# Tuning a minibinder against a VOC family protein

The target is a VOC family protein from Alphaproteobacteria.

Target sequence: MSALFDHVTLGVSDIARARAFYNRIMPTLGVPLLWETATMLTYGKDGQDFGLQCDTASARQGTHVAFAAPDRTSVDRFHAEALAAGGQDAGAPGLRPQYQGRYYAAFILDPDGNRIEAVFHAPED

Starting minibinder: MKIYIHLRGTAEEVESINPLRSFDGSYVIKILYKNGAKIQLEFRDKENYEEALEKLLEEWEEYKKKQ

Computed backbone of the complex, before any changes:
């Protein structure tokens, strides 16, 4: 679902660990850190913001957020940087024909088990 | 930046979808999963909030029908 929300927040158990991880991967998509507190991080560029909130009931398997990537190279870098930063592989960069013939995506589990995806929708006629 | 929320593979684990208003007047949808995971969406625009809530509830209802 690509609802027109202004901000989405996921839970994490350790904000410093999340900072180290997301500071490695969000630049691969051209997305800067906007602000942070002792318990929250916010990343964003030109519209929707992505936040992480530290709490004791932090996210587990079952969440899924996808970021639009500008090109296939950004998807590849997202995946490589996430693995280097301690994420878990959940789907190597590649075409996903079951979603549409031009859906190029990669999937990672962050250190808390949140499923994150980078996706490039190739232009078509 | 565009961000997509996918309920694929997560809809069968959703415990609740709760609309609420924050202290600053924003519209909020909180999705709680059975394993304790959560996603919180915030909206400044009421129409976007209503559209998103409707779509989320429809997706969740379709999942529950297949149980």
């Amino acid at each position: 679902m690509s609802a027109l929300f202004d901000h989405v927040t996921l839970g994490v158990s350790d904000i410093a660990r999340a900072r180290a991880f997301y500071n490695r991967i969000m630049p691969t998509l051209g997305v800067p850190l906007l602000w942070e507190t002792a318990t929250m991080l916010t990343y964003g560029k030109d519209g929707q913001d992505f936040g992480l909130q530290c709490d004791t009931a932090s996210a587990r398997q079952g969440t899924h957020v996808a970021f639009a990537a500008p090109d296939r190279t950004s998807v590849d870098r997202f995946h490589a940087e996430a693995l280097a930063a301690g994420g878990q592989d959940a789907g190597a960069p590649g075409l996903r024909p079951q979603y549409q013939g031009r859906y190029y995506a990669a999937f990672i589990l962050d250190p808390d088990g949140n499923r994150i995806e980078a996706v490039f929708h190739a232009p078509e006629d | 930046m565009k961000i997509y929320i996918h309920l694929r593979g997560t809809a069968e684990e959703v415990e609740s979808i709760n609309p609420l208003r924050s202290f600053d007047g924003s519209y909020v949808i909180k999705i709680l999963y059975k394993n304790g995971a959560k996603i919180q969406l915030e909206f400044r625009d009421k129409e976007n909030y209503e559209e998103a809530l409707e779509k989320l509830l429809e997706e969740w209802e379709e999942y529950k029908k297949k149980q």

The structures and binding effects described here, however plausible, are computed rather than measured.

## 1. D45Q

The binder's Asp45 sits in a loop, grazing the target's Asp6. The model reads D45Q as probably neutral. Gln45 is just as peripheral, which may be why removing the negative charge matters so little. The starting design remains the current lead.

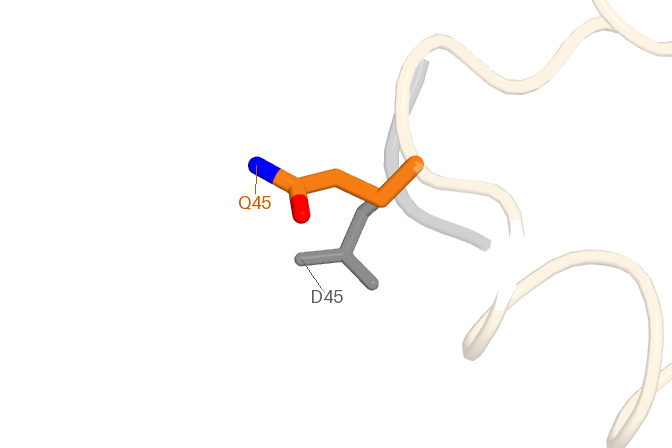
D45Q, with no target residue near enough to draw; close-ups show old side chains in gray, new ones in orange and target residues in blue. The close-ups each come from a single predicted structure, whose polar contacts are dashed; the description keeps to bonds found in a majority of the models.

## 2. E13N, D24S, N35S and Q40F

Among the binder's loop residues, Glu13 and Asp24 have no steady target contact, while Asn35 brushes the target's Arg60, Gln61 and Gly62. Gln40, in strand 4, pairs its backbone with target Thr9.

Per the model, these replacements probably enhance recognition, and the mutant becomes the current lead. Asn13 now grazes Gly62, Ser24 stays clear, Ser35 lightly touches Arg60 and Gln61, and Phe40 keeps the pairing. These contacts don't explain the gain, and no single replacement can be credited.

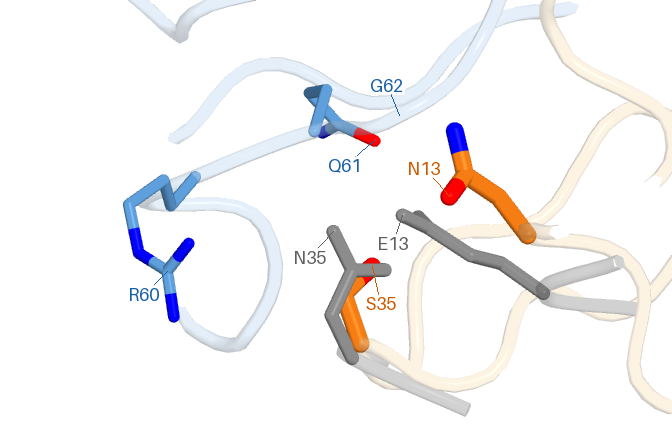
N35S and E13N beside target Arg60, Gln61 and Gly62.

## 3. F43M

Phe43, in binder strand 4, rests against the target's Leu4 and Phe5. What F43M does, basically, is reduce predicted binding. Met43 keeps Phe5 but loses Leu4, and binder Ile3 also comes off Phe5. A flat ring presumably covers this hydrophobic patch better than a flexible chain. Phe43 stays.

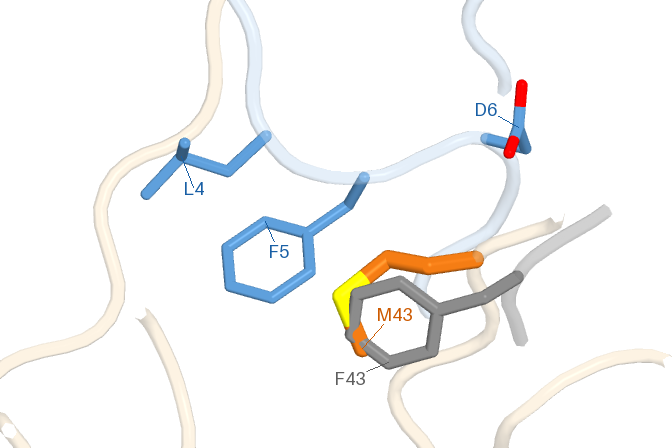
F43M with target Leu4, Phe5 and Asp6.

## 4. Y4N

Tyr4, in binder strand 1, lies against target Ser2, Ala66, Ala68 and Val119, pairing its backbone with Ala66. The Y4N mutant probably binds far worse and is dropped. The model finds no reliable placement for it, suggesting that a small amide cannot replace the ring on this largely nonpolar surface.

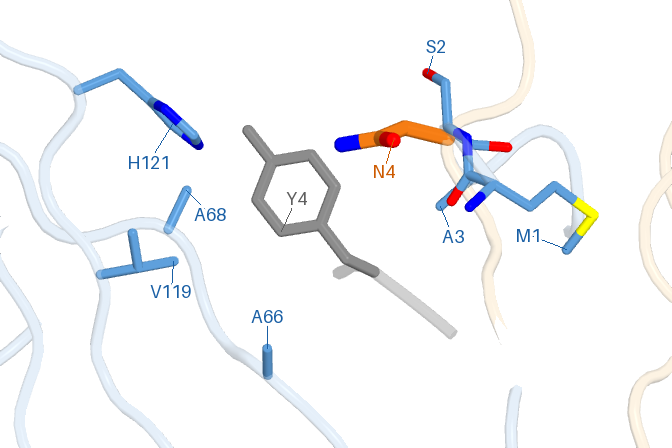
Y4N overlaid on the lead's pose, with target Met1, Ser2, Ala3, Ala66, Ala68, Val119 and His121.

## 5. Y4K, Y33H, I39L and E42Q

Besides Tyr4, this mutant changes the binder's Tyr33 (strand 3), which contacts target Gly62 and Thr63, and two strand 4 residues: Ile39, against target Leu10 and Thr63, and Glu42, backbone-paired with target Asp6 and His7.

The set seems to diminish predicted affinity sharply and is discarded. No convincing complex emerges. Given Y4N, losing the tyrosine could be enough, but the others may contribute.

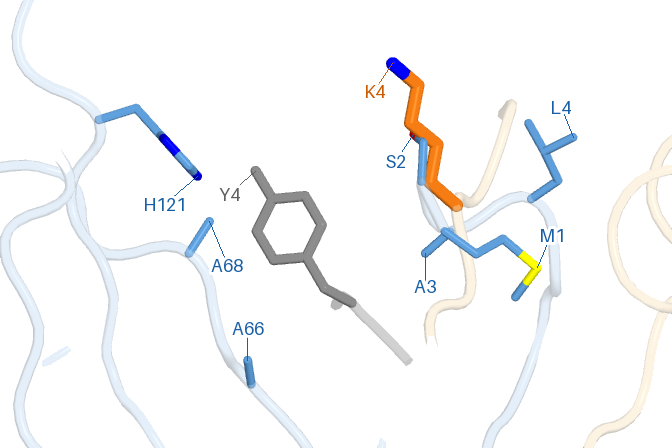
Y4K overlaid on the lead's pose, with target Met1 through Leu4, Ala66, Ala68 and His121.

## 6. L41W

Leu41, in binder strand 4, nestles against the target's Phe5 and Val8. L41W is predicted to weaken binding and is not kept. Trp41 reaches both residues, but binder Ile3 loses Val8, and binder Ile5 loses target Val65 and its backbone bond to target Met1. The indole probably crowds its neighbors.

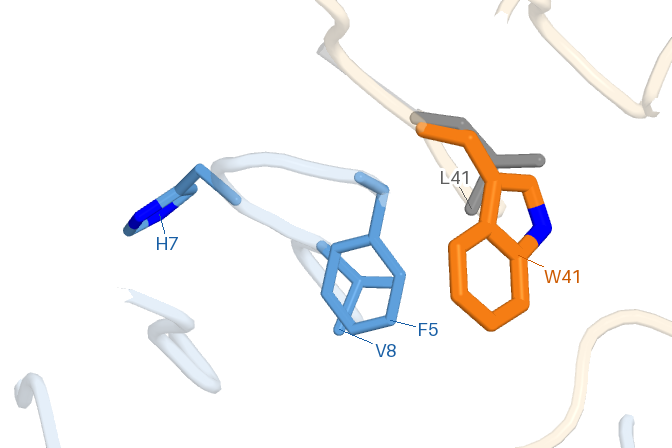
L41W with target Phe5, His7 and Val8.

## 7. M1N

The binder's N-terminal Met1 leans on target Val31, Asp49 and Phe67, with backbone bonds to Lys45 and Asp46. M1N comes out as probably a much worse binder, so Met1 stays. The mutant has no dependable pose. Likely the long, nonpolar side chain anchors the terminus in a way that short, polar asparagine cannot.

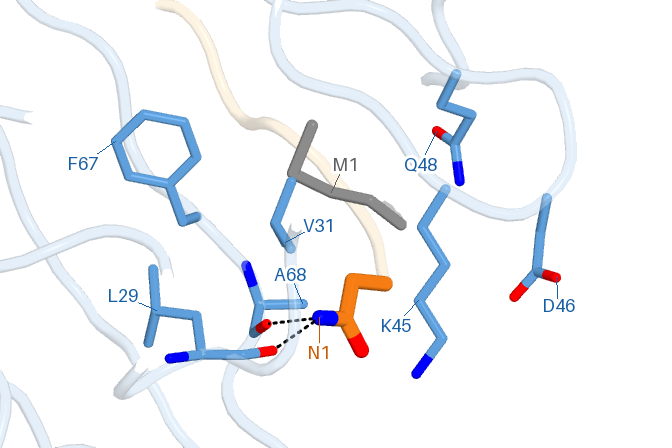
M1N with target Leu29, Val31, Lys45, Asp46, Gln48, Phe67 and Ala68.

## 8. I5V, I39Y, F40V and R44S

The binder's loop residue Ile5 touches target Phe5 and Val65 and pairs with target Met1. In strand 4, Ile39 meets target Leu10 and Thr63, and Phe40 pairs with Thr9. Just beyond, binder Arg44 forms a salt bridge with target Asp6.

Per the model, this combination probably impairs recognition severely, and it is rejected. Without a trustworthy pose, lost packing, added bulk and the missing charge cannot be disentangled.

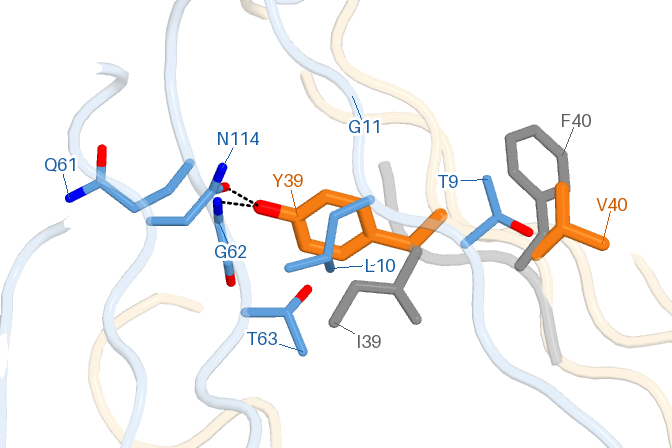
I39Y and F40V with target Thr9, Leu10, Gly11, Gln61, Gly62, Thr63 and Asn114.

## 9. L41I

The binder's Leu41, against target Phe5 and Val8, now becomes isoleucine. What L41I does is boost predicted binding, making this the current lead. Ile41 keeps only Phe5, but binder Met1 gains a backbone bond to target Gln48, and binder Tyr4 reaches target His121. Beta-branched residues suit strands, and, taken with L41W, the result suggests that a compact side chain here lets the surrounding interface settle.

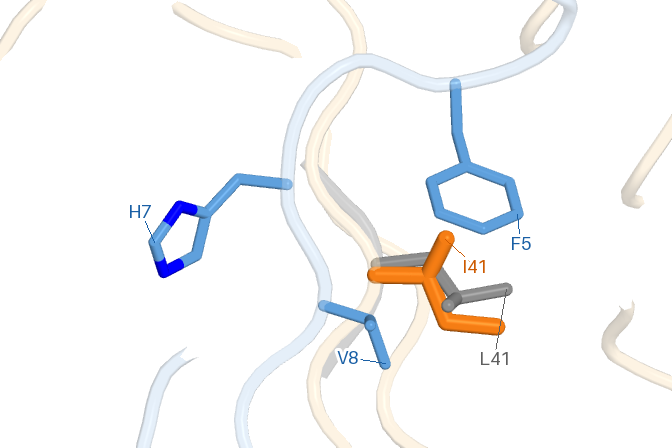
L41I with target Phe5, His7 and Val8.

## 10. I5V, R8V, S35T and R44H

All four sit in binder loops. Ile5 touches the target's Phe5 and Val65, Arg8 contacts Tyr99 and hydrogen-bonds to Tyr103, Ser35 contacts Arg60 and bonds to the Gln61 backbone, and Arg44 forms its salt bridge with Asp6.

This mutant probably binds far worse and is set aside. Val5 loses Val65, Val8 of the binder leaves both tyrosines and only skims target His64, and His44 touches Asp6 without a salt bridge. Thr35 keeps the Gln61 bond. The losses may add up, though none is isolated.

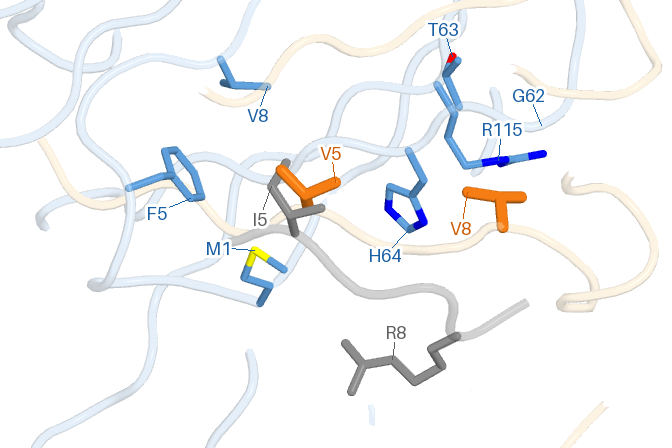
I5V and R8V with target Met1, Phe5, Val8, Gly62, Thr63, His64 and Arg115.

## 11. S35E

Here only binder Ser35 changes, at its contact with target Arg60 and the Gln61 backbone. S35E seems to diminish predicted affinity, so serine stays. Glu35 lies against Gln61 without the hydrogen bond and forms no salt bridge with Arg60; binder Met1 also loses contacts. A short hydroxyl side chain probably fits this loop better than a long carboxylate.

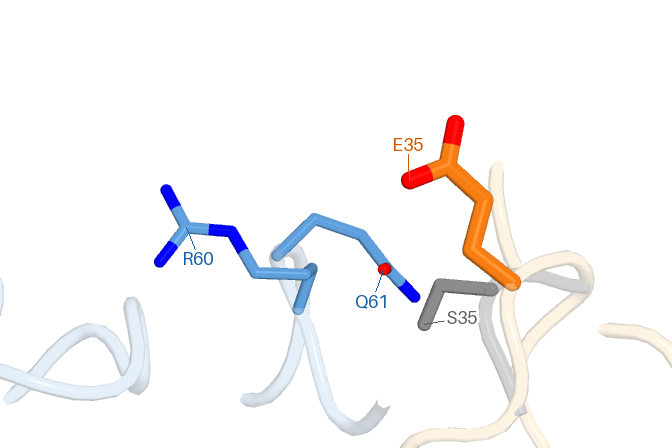
S35E with target Arg60 and Gln61.

## 12. A37G

Ala37, in binder strand 4, touches the target's Arg60. A37G strengthens binding in the model and becomes the current lead. Gly37 forms a backbone hydrogen bond with target Ala59, while binder Ser35 settles against Ala59 and Gln61. Removing the methyl apparently lets the two backbones approach.

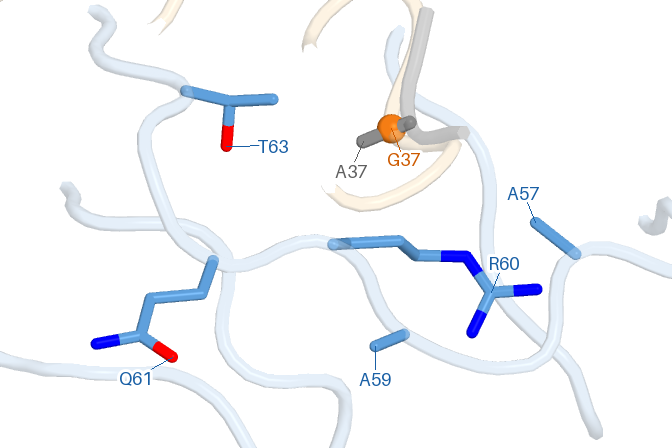
A37G with target Ala57, Ala59, Arg60, Gln61 and Thr63.

## 13. K2N

Lys2, in binder strand 1, pairs its backbone with target Ala68. The model marks K2N as probably a much worse binder, and it is dropped. Asn2 keeps the pairing, but neighboring Met1 shifts toward target Gly44 and Lys45, losing Phe50 and its backbone pairing with Asp46 and Gln48. Asparagine's poor strand propensity may unsettle the terminus.

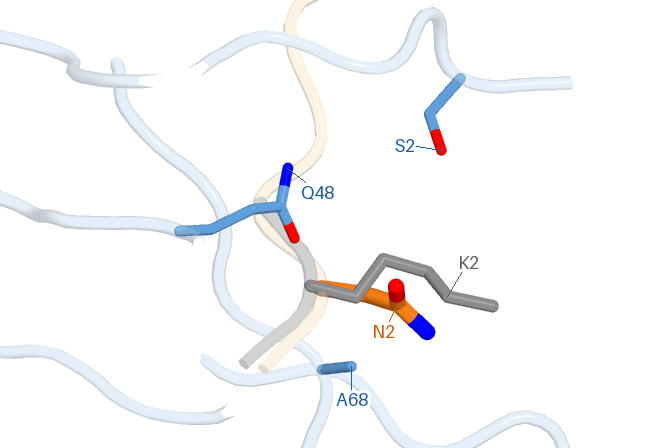
K2N with target Ser2, Gln48 and Ala68.

## 14. N48E

Asn48, in binder helix 1, rests on the target's Leu4 and hydrogen-bonds to its backbone. Per the model, N48E probably impairs recognition greatly, so it is not adopted. Glu48 retains both interactions, although binder Glu51 leaves Leu4 and binder Ile5 leaves target Val8. These modest changes don't explain so large a drop.

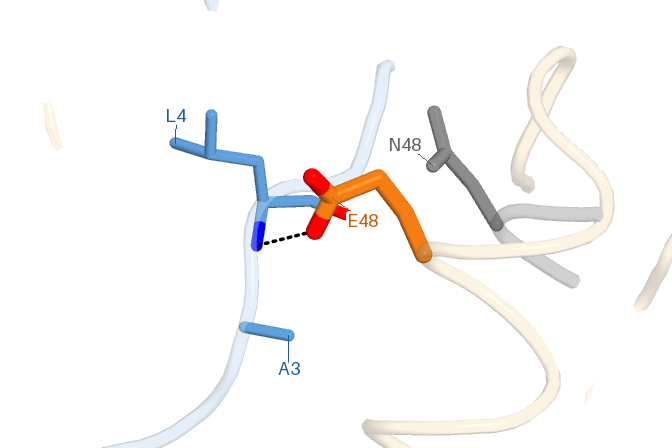
N48E with target Ala3 and Leu4.

## 15. N48R

The same binder asparagine, bonded to the backbone of target Leu4, now becomes arginine. What N48R does is reduce predicted binding, and the current lead stands. Arg48 touches Leu4 without the hydrogen bond. Since glutamate keeps that bond and fares worse still, the likelier common problem is a longer, charged side chain beside the leucine.

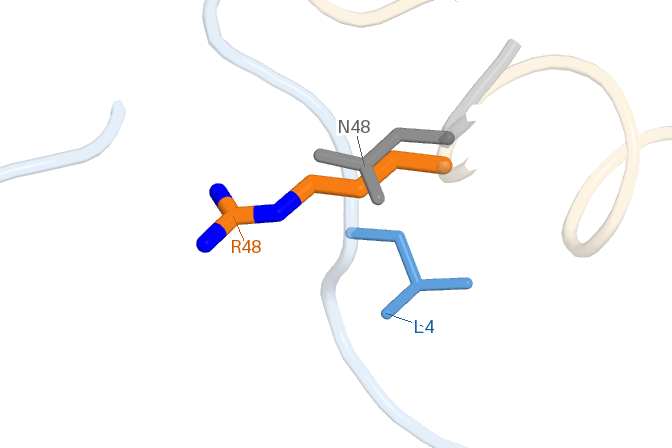
N48R with target Leu4.

## 16. K38R

Lys38, in binder strand 4, makes only glancing contact with target Thr9, Leu10, Gly11, Asp55, Ala57 and Thr63. The K38R mutant probably binds about equally, leaving the current lead unchanged. Arg38 skims the same residues, as might be expected of a charge-preserving replacement at a loose contact.

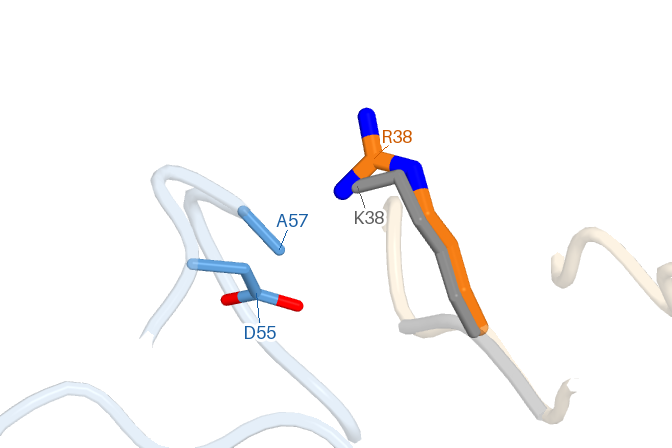
K38R with target Asp55 and Ala57.

## 17. G9D

The binder's loop residue Gly9 has no steady target contact. G9D seems to lower predicted affinity and is not kept. Asp9 gains a salt bridge with target Arg115, but binder Gly37 loses its bond to target Ala59, and binder Ser35 lifts off Ala59 and Gln61. The new ion pair may tug the binder away from that loop.

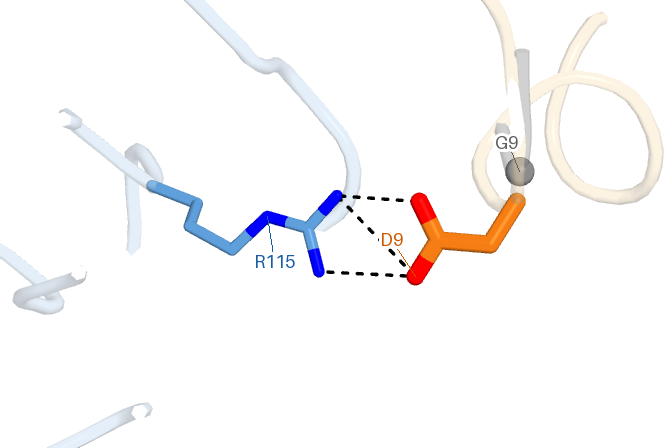
G9D with target Arg115.

## What this target wants

The best design is mutant 12, which carries E13N, D24S, N35S, A37G, Q40F and L41I. It is predicted to bind far better than the start, with a confidently modelled interface.

Final sequence: MKIYIHLRGTAENVESINPLRSFSGSYVIKILYKSGGKIFIEFRDKENYEEALEKLLEEWEEYKKKQ

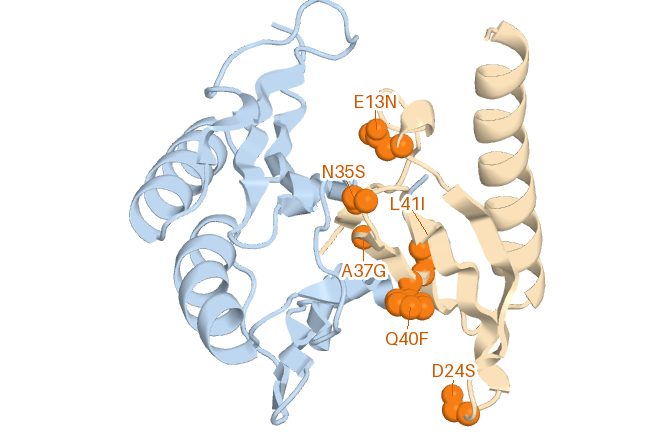
The final complex, with the target pale blue, the binder pale orange and side chains that differ from the start as orange spheres.

The predictions favor backbone pairing along two stretches: binder residues 2 and 4 with target Ala68 and Ala66, and binder residues 40 and 42 with target Thr9, His7 and Asp6. Around these, they favor a long nonpolar side chain at binder position 1, an aromatic ring at 4, and lysine over asparagine at 2. The target's Leu4 and Phe5 patch prefers compact isoleucine at 41, phenylalanine at 43 and short, neutral asparagine at 48. Its loop from Ala59 to Gln61 suits small residues, serine at 35 and glycine at 37. Binder Ile3, Ile5, Ile39 and Arg44 also line the interface, but none was tested alone.

The model tolerates conservative changes at peripheral binder positions 38 and 45. It argues against small polar residues at 1 and 4, bulk at 41, charge at 48, and acidic residues at 9 and 35, even when a new salt bridge forms.